The surface covered by this antibody Fv was a largely helical face of a DUF2087 domain-containing protein from Shouchella, together with an adjoining strand and nearby loops. It presented a mixture of nonpolar side chains, arginines, lysines and glutamates.

Target sequence: MKIGQLEKENIIRHFIGKDGRLKTIPAKFKKKLILLEHMLTGLEENIVYEEREINAHIQSFHDDFATIRRAWVETGFMERKEGRYTLVSPAKRPAFFNETN

Starting Fv: VH: QVQLQQSGPRLVRPSQTLSLTCAISGDSVSALFVSWSWIRQSPSRGLEWLGRTYFRSSWSNDYAVSVKSRITVNPDTSRNQFTLQLNSVTPEDTALYYCARAPSTVLGTGGYGFDYWGQGTLVTVSS VL: QSALTQPASVSGSPGQSITISCTGTSSDVGKYSYWNWYQQHPDKAPKVLLYEAKKRASGVSSRFSGSKSGNTASLTISGLQAEDQADYHCSSLSGEDQYVFGGGTKLTVL

Predicted complex (target, then binder):
Amino acid sequence: MKIGQLEKENIIRHFIGKDGRLKTIPAKFKKKLILLEHMLTGLEENIVYEEREINAHIQSFHDDFATIRRAWVETGFMERKEGRYTLVSPAKRPAFFNETN
Amino acid sequence: QVQLQQSGPRLVRPSQTLSLTCAISGDSVSALFVSWSWIRQSPSRGLEWLGRTYFRSSWSNDYAVSVKSRITVNPDTSRNQFTLQLNSVTPEDTALYYCARAPSTVLGTGGYGFDYWGQGTLVTVSS
Amino acid sequence: QSALTQPASVSGSPGQSITISCTGTSSDVGKYSYWNWYQQHPDKAPKVLLYEAKKRASGVSSRFSGSKSGNTASLTISGLQAEDQADYHCSSLSGEDQYVFGGGTKLTVL
């Protein structure tokens, strides 16, 4: 099942405060993926990031950067090689929603 | 149910490569949201995680810092298994070696931990 | 040499409750986030008991419970039984995304 842009925006509005920070972590996997994708905002493809840079980026959204960073690797949103991180383009990410319908 | 069956030699000479295989049934080595690890156990160091392989957008590995320079963990999708290669072994690598599955945790939740283990292979490194 | 510290041994009598602690030490390992507990009988592979500090794995008795506070996780076994005699291992993910195990605790049922 595919998720429409309006549904994504509603979920983001519910879990992200006006300050741009994650208020609570949702229980449902689909909502987790939407928020994880949202928190990638500002990261660019074709850039190799140091862990320190990824941690700083996450801290604008959430204090527990290790949990978010780990989730990005575990979902295939980012790849980690030799302590460095790259954003996985959307076309190469696992097809979560089509497989969970 | 998921089962992990280990195989490989039990005696390895110093400076050689320790090689073990873990065959998987009831799951796929390329399954999403799991990873496949090697863990060893010795009286002096207890349980020690060595490394893992997993598939998301491509195949990836993570290795323990202590063995990073000597370890390779490879999947084999055609045989539904994964292997350990540990190069340049010394007697300090003598241990009971396990393969294990870990479901992934996403945002601090999920059934993670090493939930299925192989039967164990005692590997002695000796001249 | 473990980054997680457990007592080497604990003992108890049948019917009693016992608690095993697991503590991350130093700032490099004090960022532990997700705690697991394993039971290991002699000559057997470890078996997961608890994950996320206190959630029981499938088929695990409610006599096993867990808690955490700061960098310390605890496993409590109530109504101690002879078959609980085993080694118990804690593990976590460190802030460097390394799986780490405690040194293990031998439980003796008297």

The structures and binding effects described here may be plausible, but all were computed and none was measured. Binder residues carry HC or LC for the heavy or light chain, and residues without a prefix belong to the target. Numbering is sequential along each chain and follows no antibody scheme. Each round made a substitution in the template, meaning the best design up to that point, and was judged against it.

Round 1 tried HC Arg52Tyr in CDR-H2, and the predicted consequence for complex formation was a loss. The arginine had formed a salt bridge with Glu74 while sitting close to the like charge of Arg80. Tyrosine hydrogen-bonded to Arg80, but Glu74 lost its salt bridges to both this position and HC Arg56, and the backbone hydrogen bond from HC Val106 to Lys32 also disappeared. Relieving the repulsion apparently did not pay for those losses.

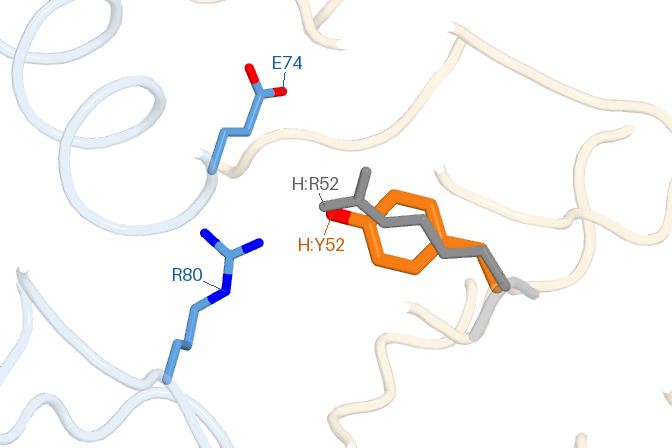
HC Arg52Tyr beside Glu74 and Arg80, with the old side chain in gray, the new one in orange and target residues in blue. Dashes in these pictures mark polar contacts in a single prediction; the text follows the consensus of the predictions, so the two can differ.

Round 2, HC Arg52Glu, was classed as strongly affinity-reducing in the prediction. The complex could not be modelled reliably, leaving no new contacts to read. A carboxylate might have suited Arg80, but it would also have faced Glu74, probably turning a salt bridge into a repulsion.

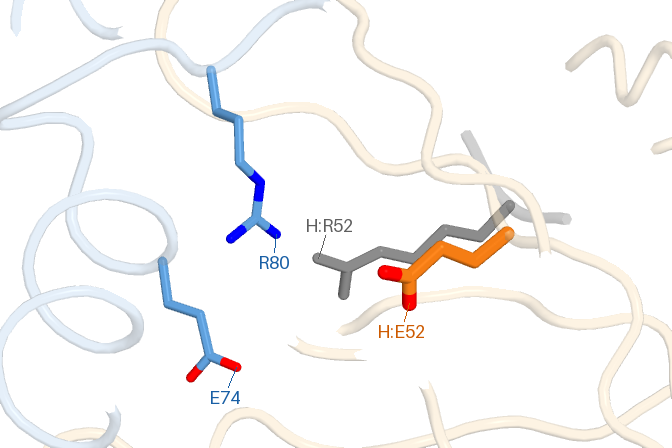
HC Arg52Glu with target residues Glu74 and Arg80.

What HC Tyr54Leu did in round 3 was sharply reduce predicted binding. This CDR-H2 tyrosine had rested against Val73, and the variant had no trustworthy binding geometry. Leucine is a reasonable partner for valine in general, so I suspect the site needed the reach or flat shape of the ring as well as a nonpolar surface.

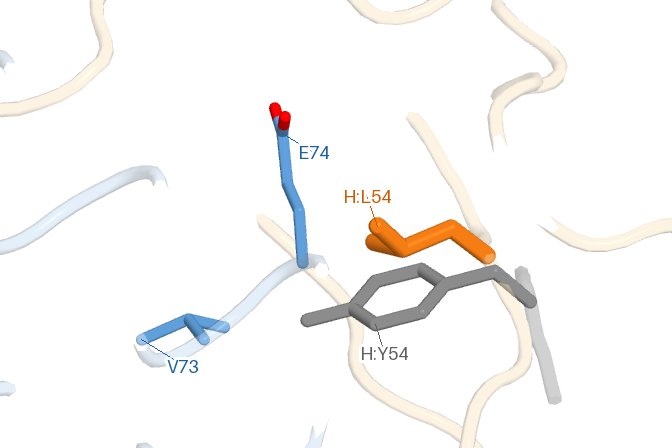
HC Tyr54Leu near Val73 and Glu74 of the target.

Incorporating HC Val106Phe in round 4 was predicted to lower affinity greatly. In CDR-H3, the valine had nestled against Phe29, Lys32 and Thr75, with its backbone hydrogen-bonded to Lys32. A phenyl ring may have been too large for that space, although the variant's placement was too uncertain to establish a clash.

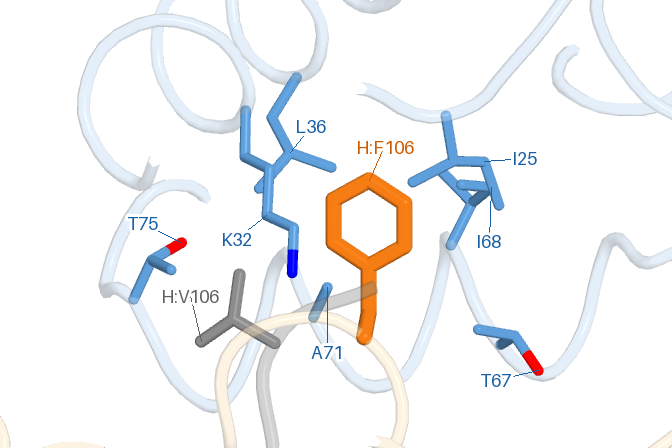
HC Val106Phe among target residues Ile25, Lys32, Leu36, Thr67, Ile68, Ala71 and Thr75.

Round 5 moved to CDR-L3 with LC Asp97Pro, and the computed consequence was a large loss of binding. The aspartate had made salt bridges with Arg69, Arg70 and Arg80. No dependable structure emerged, but proline removed the charge that had matched this arginine cluster and may also have distorted the loop.

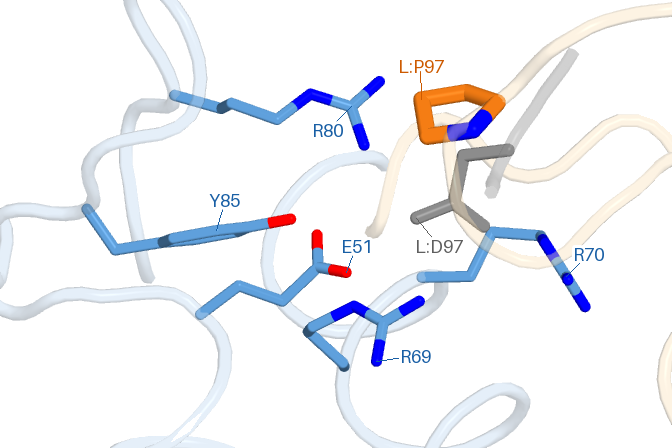
LC Asp97Pro laid onto the earlier design's pose, with target residues Glu51, Arg69, Arg70, Arg80 and Tyr85.

LC Asp97Gln, in round 6, fell among the strongly affinity-reducing predictions. Again the Fv could not be placed with confidence. Glutamine can hydrogen-bond and lacks proline's backbone restriction, yet it is neutral and longer than aspartate. The simplest reading of both substitutions was that the arginines needed a negative charge here.

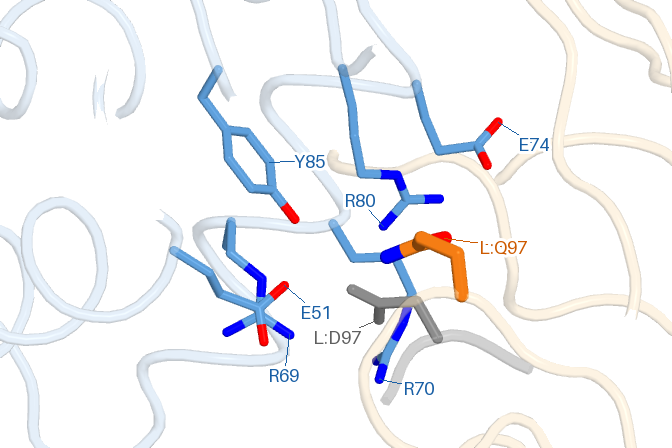
LC Asp97Gln superimposed on the earlier design's pose, with target residues including Arg69, Arg70, Glu74 and Arg80.

In round 7, the effect of HC Ser57Lys was to weaken modelled binding severely. The CDR-H2 serine had hydrogen-bonded to Glu79 and touched Val88. Lysine could in principle have paired with the glutamate, but no convincing arrangement was found. Its length, or its charge near Lys92, may have been unwelcome.

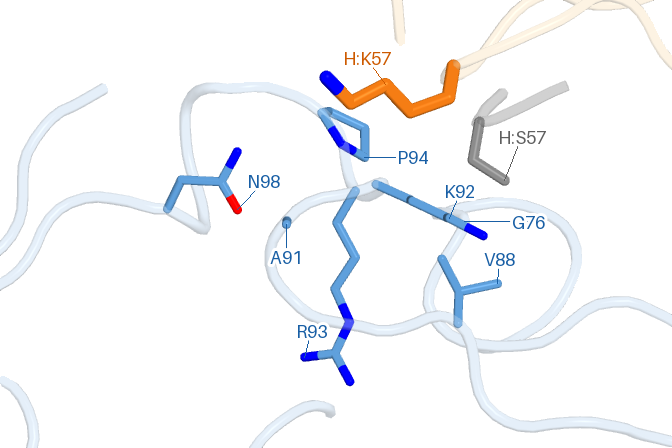
HC Ser57Lys with target residues including Gly76, Val88, Lys92, Arg93 and Pro94.

Introducing HC Leu107Val in round 8 left expected affinity about the same. The CDR-H3 leucine had lain against Ile25, Lys32 and Ala71, whereas valine met Phe29. Packing of HC Phe33 on Thr75 and of HC Ser104 on Glu74 also lapsed. The loop seemed able to accommodate a smaller aliphatic residue, though without benefit, and the starting Fv remained the template.

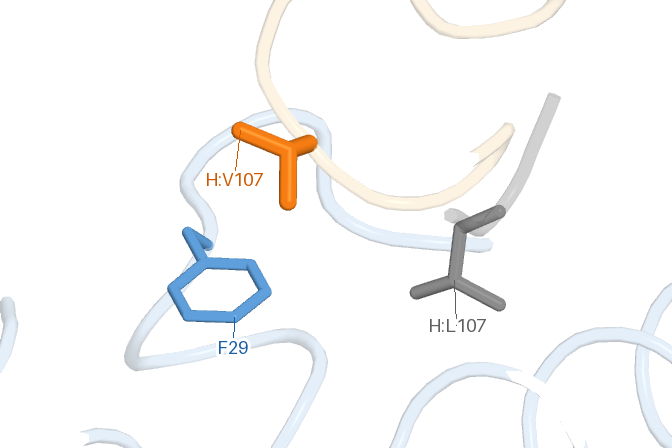
HC Leu107Val beside target Phe29, with the old binder laid onto the new pose.

Round 9 brought HC Thr109Glu, and the predicted consequence for complex formation was a gain. The threonine, in CDR-H3, had made no consistent contact with the target. Glutamate only grazed Ala27, while HC Phe33 lost its contact with Thr75, so the contacts did not explain the result. Longer-range attraction to Lys32 was one possibility. This variant became the template.

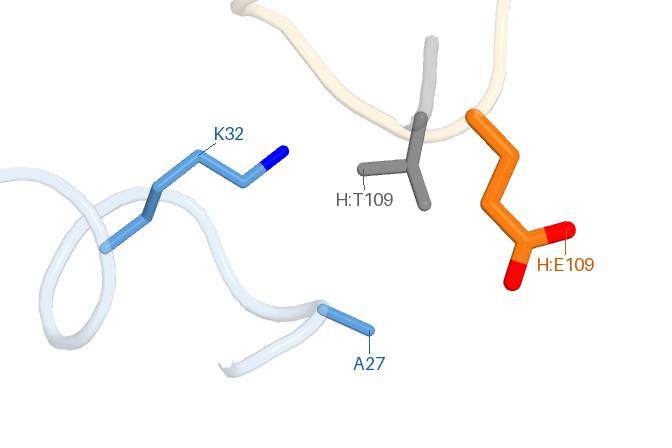
HC Thr109Glu with target residues Ala27 and Lys32.

Round 10 repeated HC Arg52Tyr on the new template, where it was computed to be affinity-reducing. The salt bridge to Glu74 gave way to glancing contacts with Arg70 and Arg80. Arg70 gained a hydrogen bond from LC Tyr99 but lost both its hydrogen bond to the LC Ser94 backbone and its salt bridge to LC Asp97. The details differed from round 1, which pointed to the missing Glu74 pairing as the common cause.

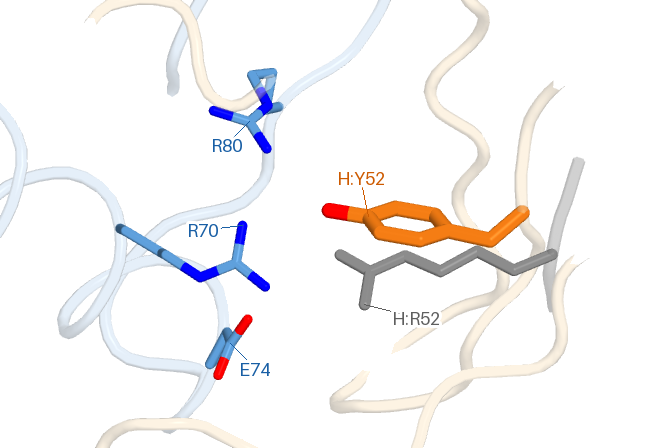
HC Arg52Tyr among Arg70, Glu74 and Arg80 of the target.

What HC Tyr54Trp did in round 11 was cut predicted binding steeply. Tryptophan packed against Val73 just as tyrosine had, so the contacts offered no explanation. Taken with the leucine result, it suggested a position particular about shape, or perhaps about the hydroxyl, where aromatic character alone was insufficient.

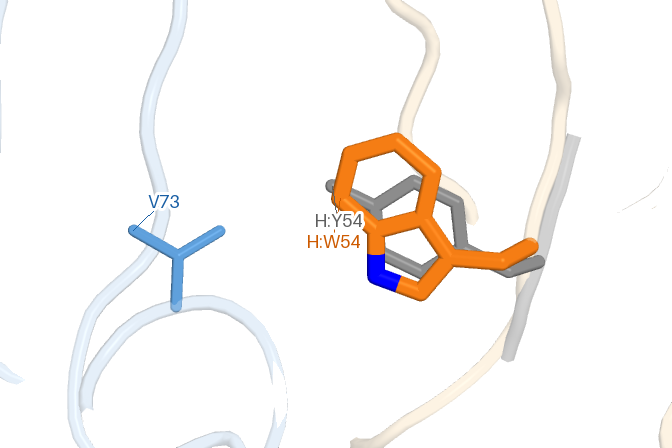
HC Tyr54Trp next to target Val73.

Incorporating HC Ser58Arg in round 12 was expected to reduce affinity by a wide margin. The CDR-H2 serine had hydrogen-bonded to Glu79. Arginine lay along that same glutamate and formed a salt bridge with it, but the Fv shifted on the target. Making room for the long side chain probably cost more than the ion pair returned.

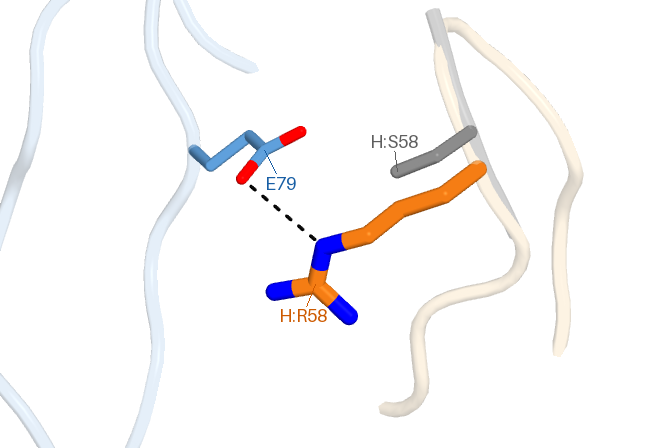
HC Ser58Arg beside target Glu79.

Round 13 placed HC Phe33Trp in CDR-H1, with a gain in modelled binding as the consequence. In the template, phenylalanine had touched Phe29 and Phe96. Tryptophan kept both and reached Thr75 and Pro94 as well, so the broader indole seemed to cover this largely nonpolar patch more fully. It was carried forward alongside HC Glu109.

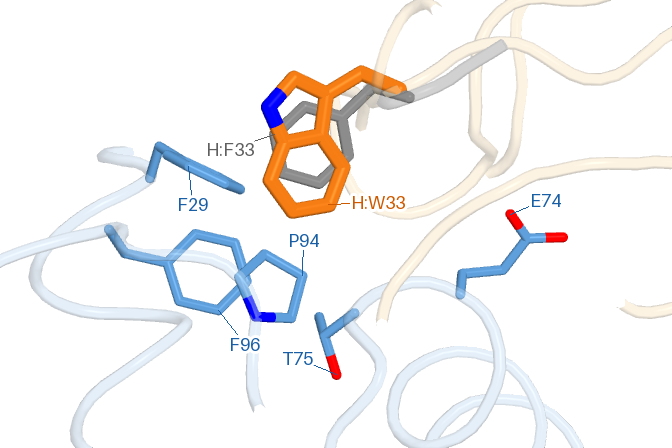
HC Phe33Trp with target residues Phe29, Glu74, Thr75, Pro94 and Phe96.

LC Glu96His, in round 14, was classed as affinity-neutral by the calculation. The CDR-L3 glutamate had sat near the like charge of Glu51, and histidine replaced that juxtaposition with a hydrogen bond. The tidier local chemistry brought no clear advantage, perhaps because solvent had already screened the repulsion, and the substitution was not kept.

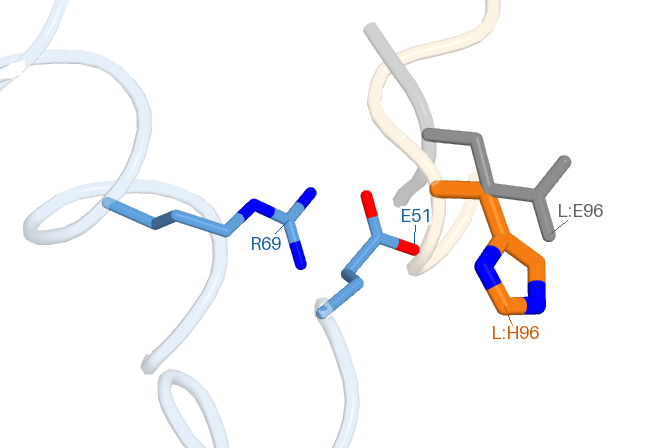
LC Glu96His near Glu51 and Arg69 of the target.

The effect of HC Ser104Arg in round 15 was to reduce predicted binding. This CDR-H3 serine had hydrogen-bonded to Glu74, whereas arginine merely leaned on it and formed no salt bridge. HC Leu107 gained packing against Ile25, Lys32 and Leu36, but that apparently did not make up for losing a small, well-placed hydroxyl.

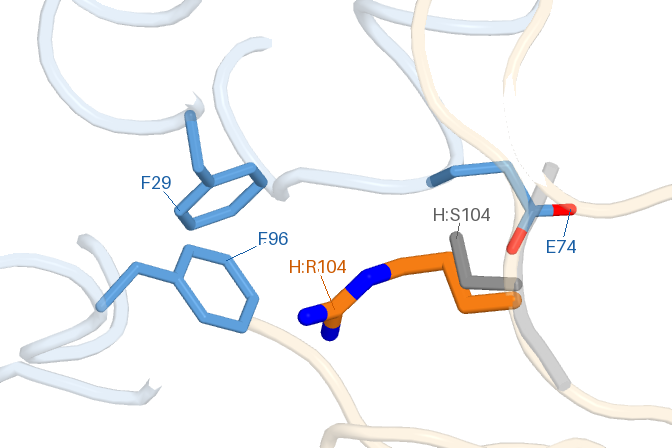
HC Ser104Arg with target residues Phe29, Glu74 and Phe96.

Introducing HC Thr105Glu in round 16 was predicted to boost affinity. The threonine had only brushed Arg70 and Glu74, while the glutamate made a backbone hydrogen bond to Arg70. Further along CDR-H3, HC Leu107 gained packing against Ile25 and Lys32 and took over the backbone hydrogen bond to Lys32 from HC Val106. With no salt bridge from the new carboxylate, the benefit may have come from a better-seated loop. The substitution joined the template.

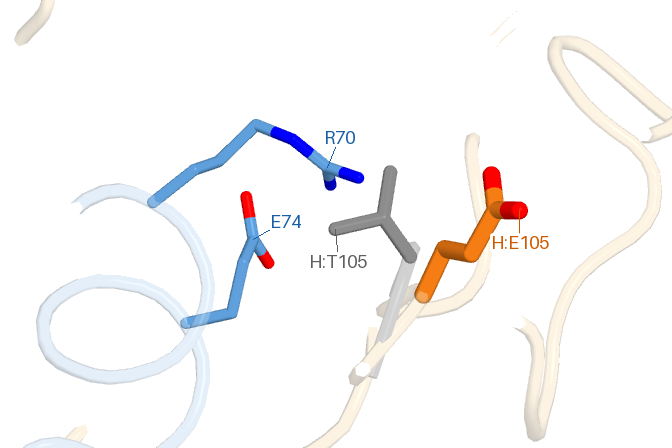
HC Thr105Glu beside Arg70 and Glu74 of the target.

Round 17, HC Ser58Thr, came out as affinity-neutral in the prediction. Threonine preserved the hydrogen bond to Glu79 and added some packing against it. Set beside the arginine result, this suggested that a small hydroxyl residue suited the position, with the extra methyl making little difference. The template kept its serine.

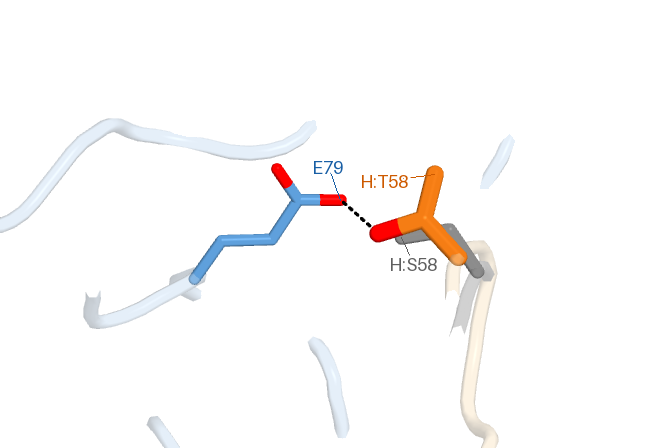
HC Ser58Thr next to target Glu79.

The best design overall was therefore that of round 16, HC Phe33Trp/Thr105Glu/Thr109Glu. Its predicted binding was far better than that of the starting Fv, although confidence in the modelled interface was only moderate.

Final Fv: VH: QVQLQQSGPRLVRPSQTLSLTCAISGDSVSALWVSWSWIRQSPSRGLEWLGRTYFRSSWSNDYAVSVKSRITVNPDTSRNQFTLQLNSVTPEDTALYYCARAPSEVLGEGGYGFDYWGQGTLVTVSS VL: QSALTQPASVSGSPGQSITISCTGTSSDVGKYSYWNWYQQHPDKAPKVLLYEAKKRASGVSSRFSGSKSGNTASLTISGLQAEDQADYHCSSLSGEDQYVFGGGTKLTVL

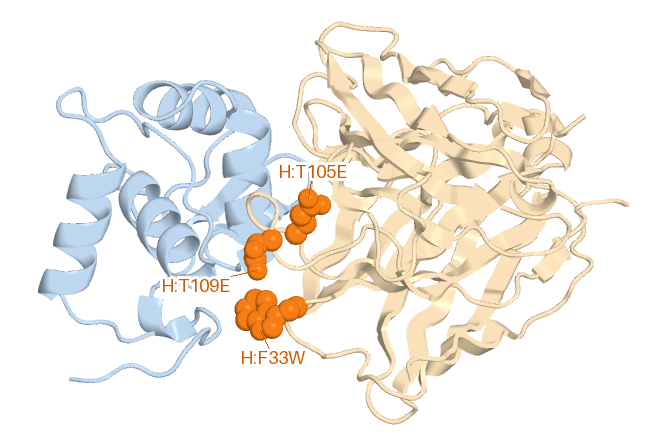
The whole final complex, with the target in pale blue, the binder in pale orange and the side chains of HC Phe33Trp/Thr105Glu/Thr109Glu as orange spheres.

Taken together, the predictions favored a binder that matched the target's charged residues closely. That meant LC Asp97 against the arginine cluster, where it finally paired with Arg69 and Arg80, and HC Arg52 against Glu74. HC Arg56 and HC Asp62 supplied further salt bridges to Glu74 and Arg80, respectively, but were never varied. Small hydroxyl side chains were preferred at HC 57 and HC 58, facing Glu79, and at HC 104, facing Glu74.

On the nonpolar surface, the models favored tryptophan at HC 33 over Thr75, Pro94 and Phe96, tyrosine at HC 54 on Val73, and a compact valine at HC 106 by Phe29 and Thr75. HC 107 accepted either leucine or valine. Glutamate was preferred to threonine at HC 105, near Arg70, and at HC 109, which ended up against Phe29 and Lys32, though neither formed a salt bridge.

The predictions argued against removing the charges at HC 52 or LC 97, exchanging HC Tyr54 for leucine or tryptophan, and putting a bulky ring at HC 106. They also disfavored replacing the interface serines with long basic side chains, even where a target glutamate lay within reach.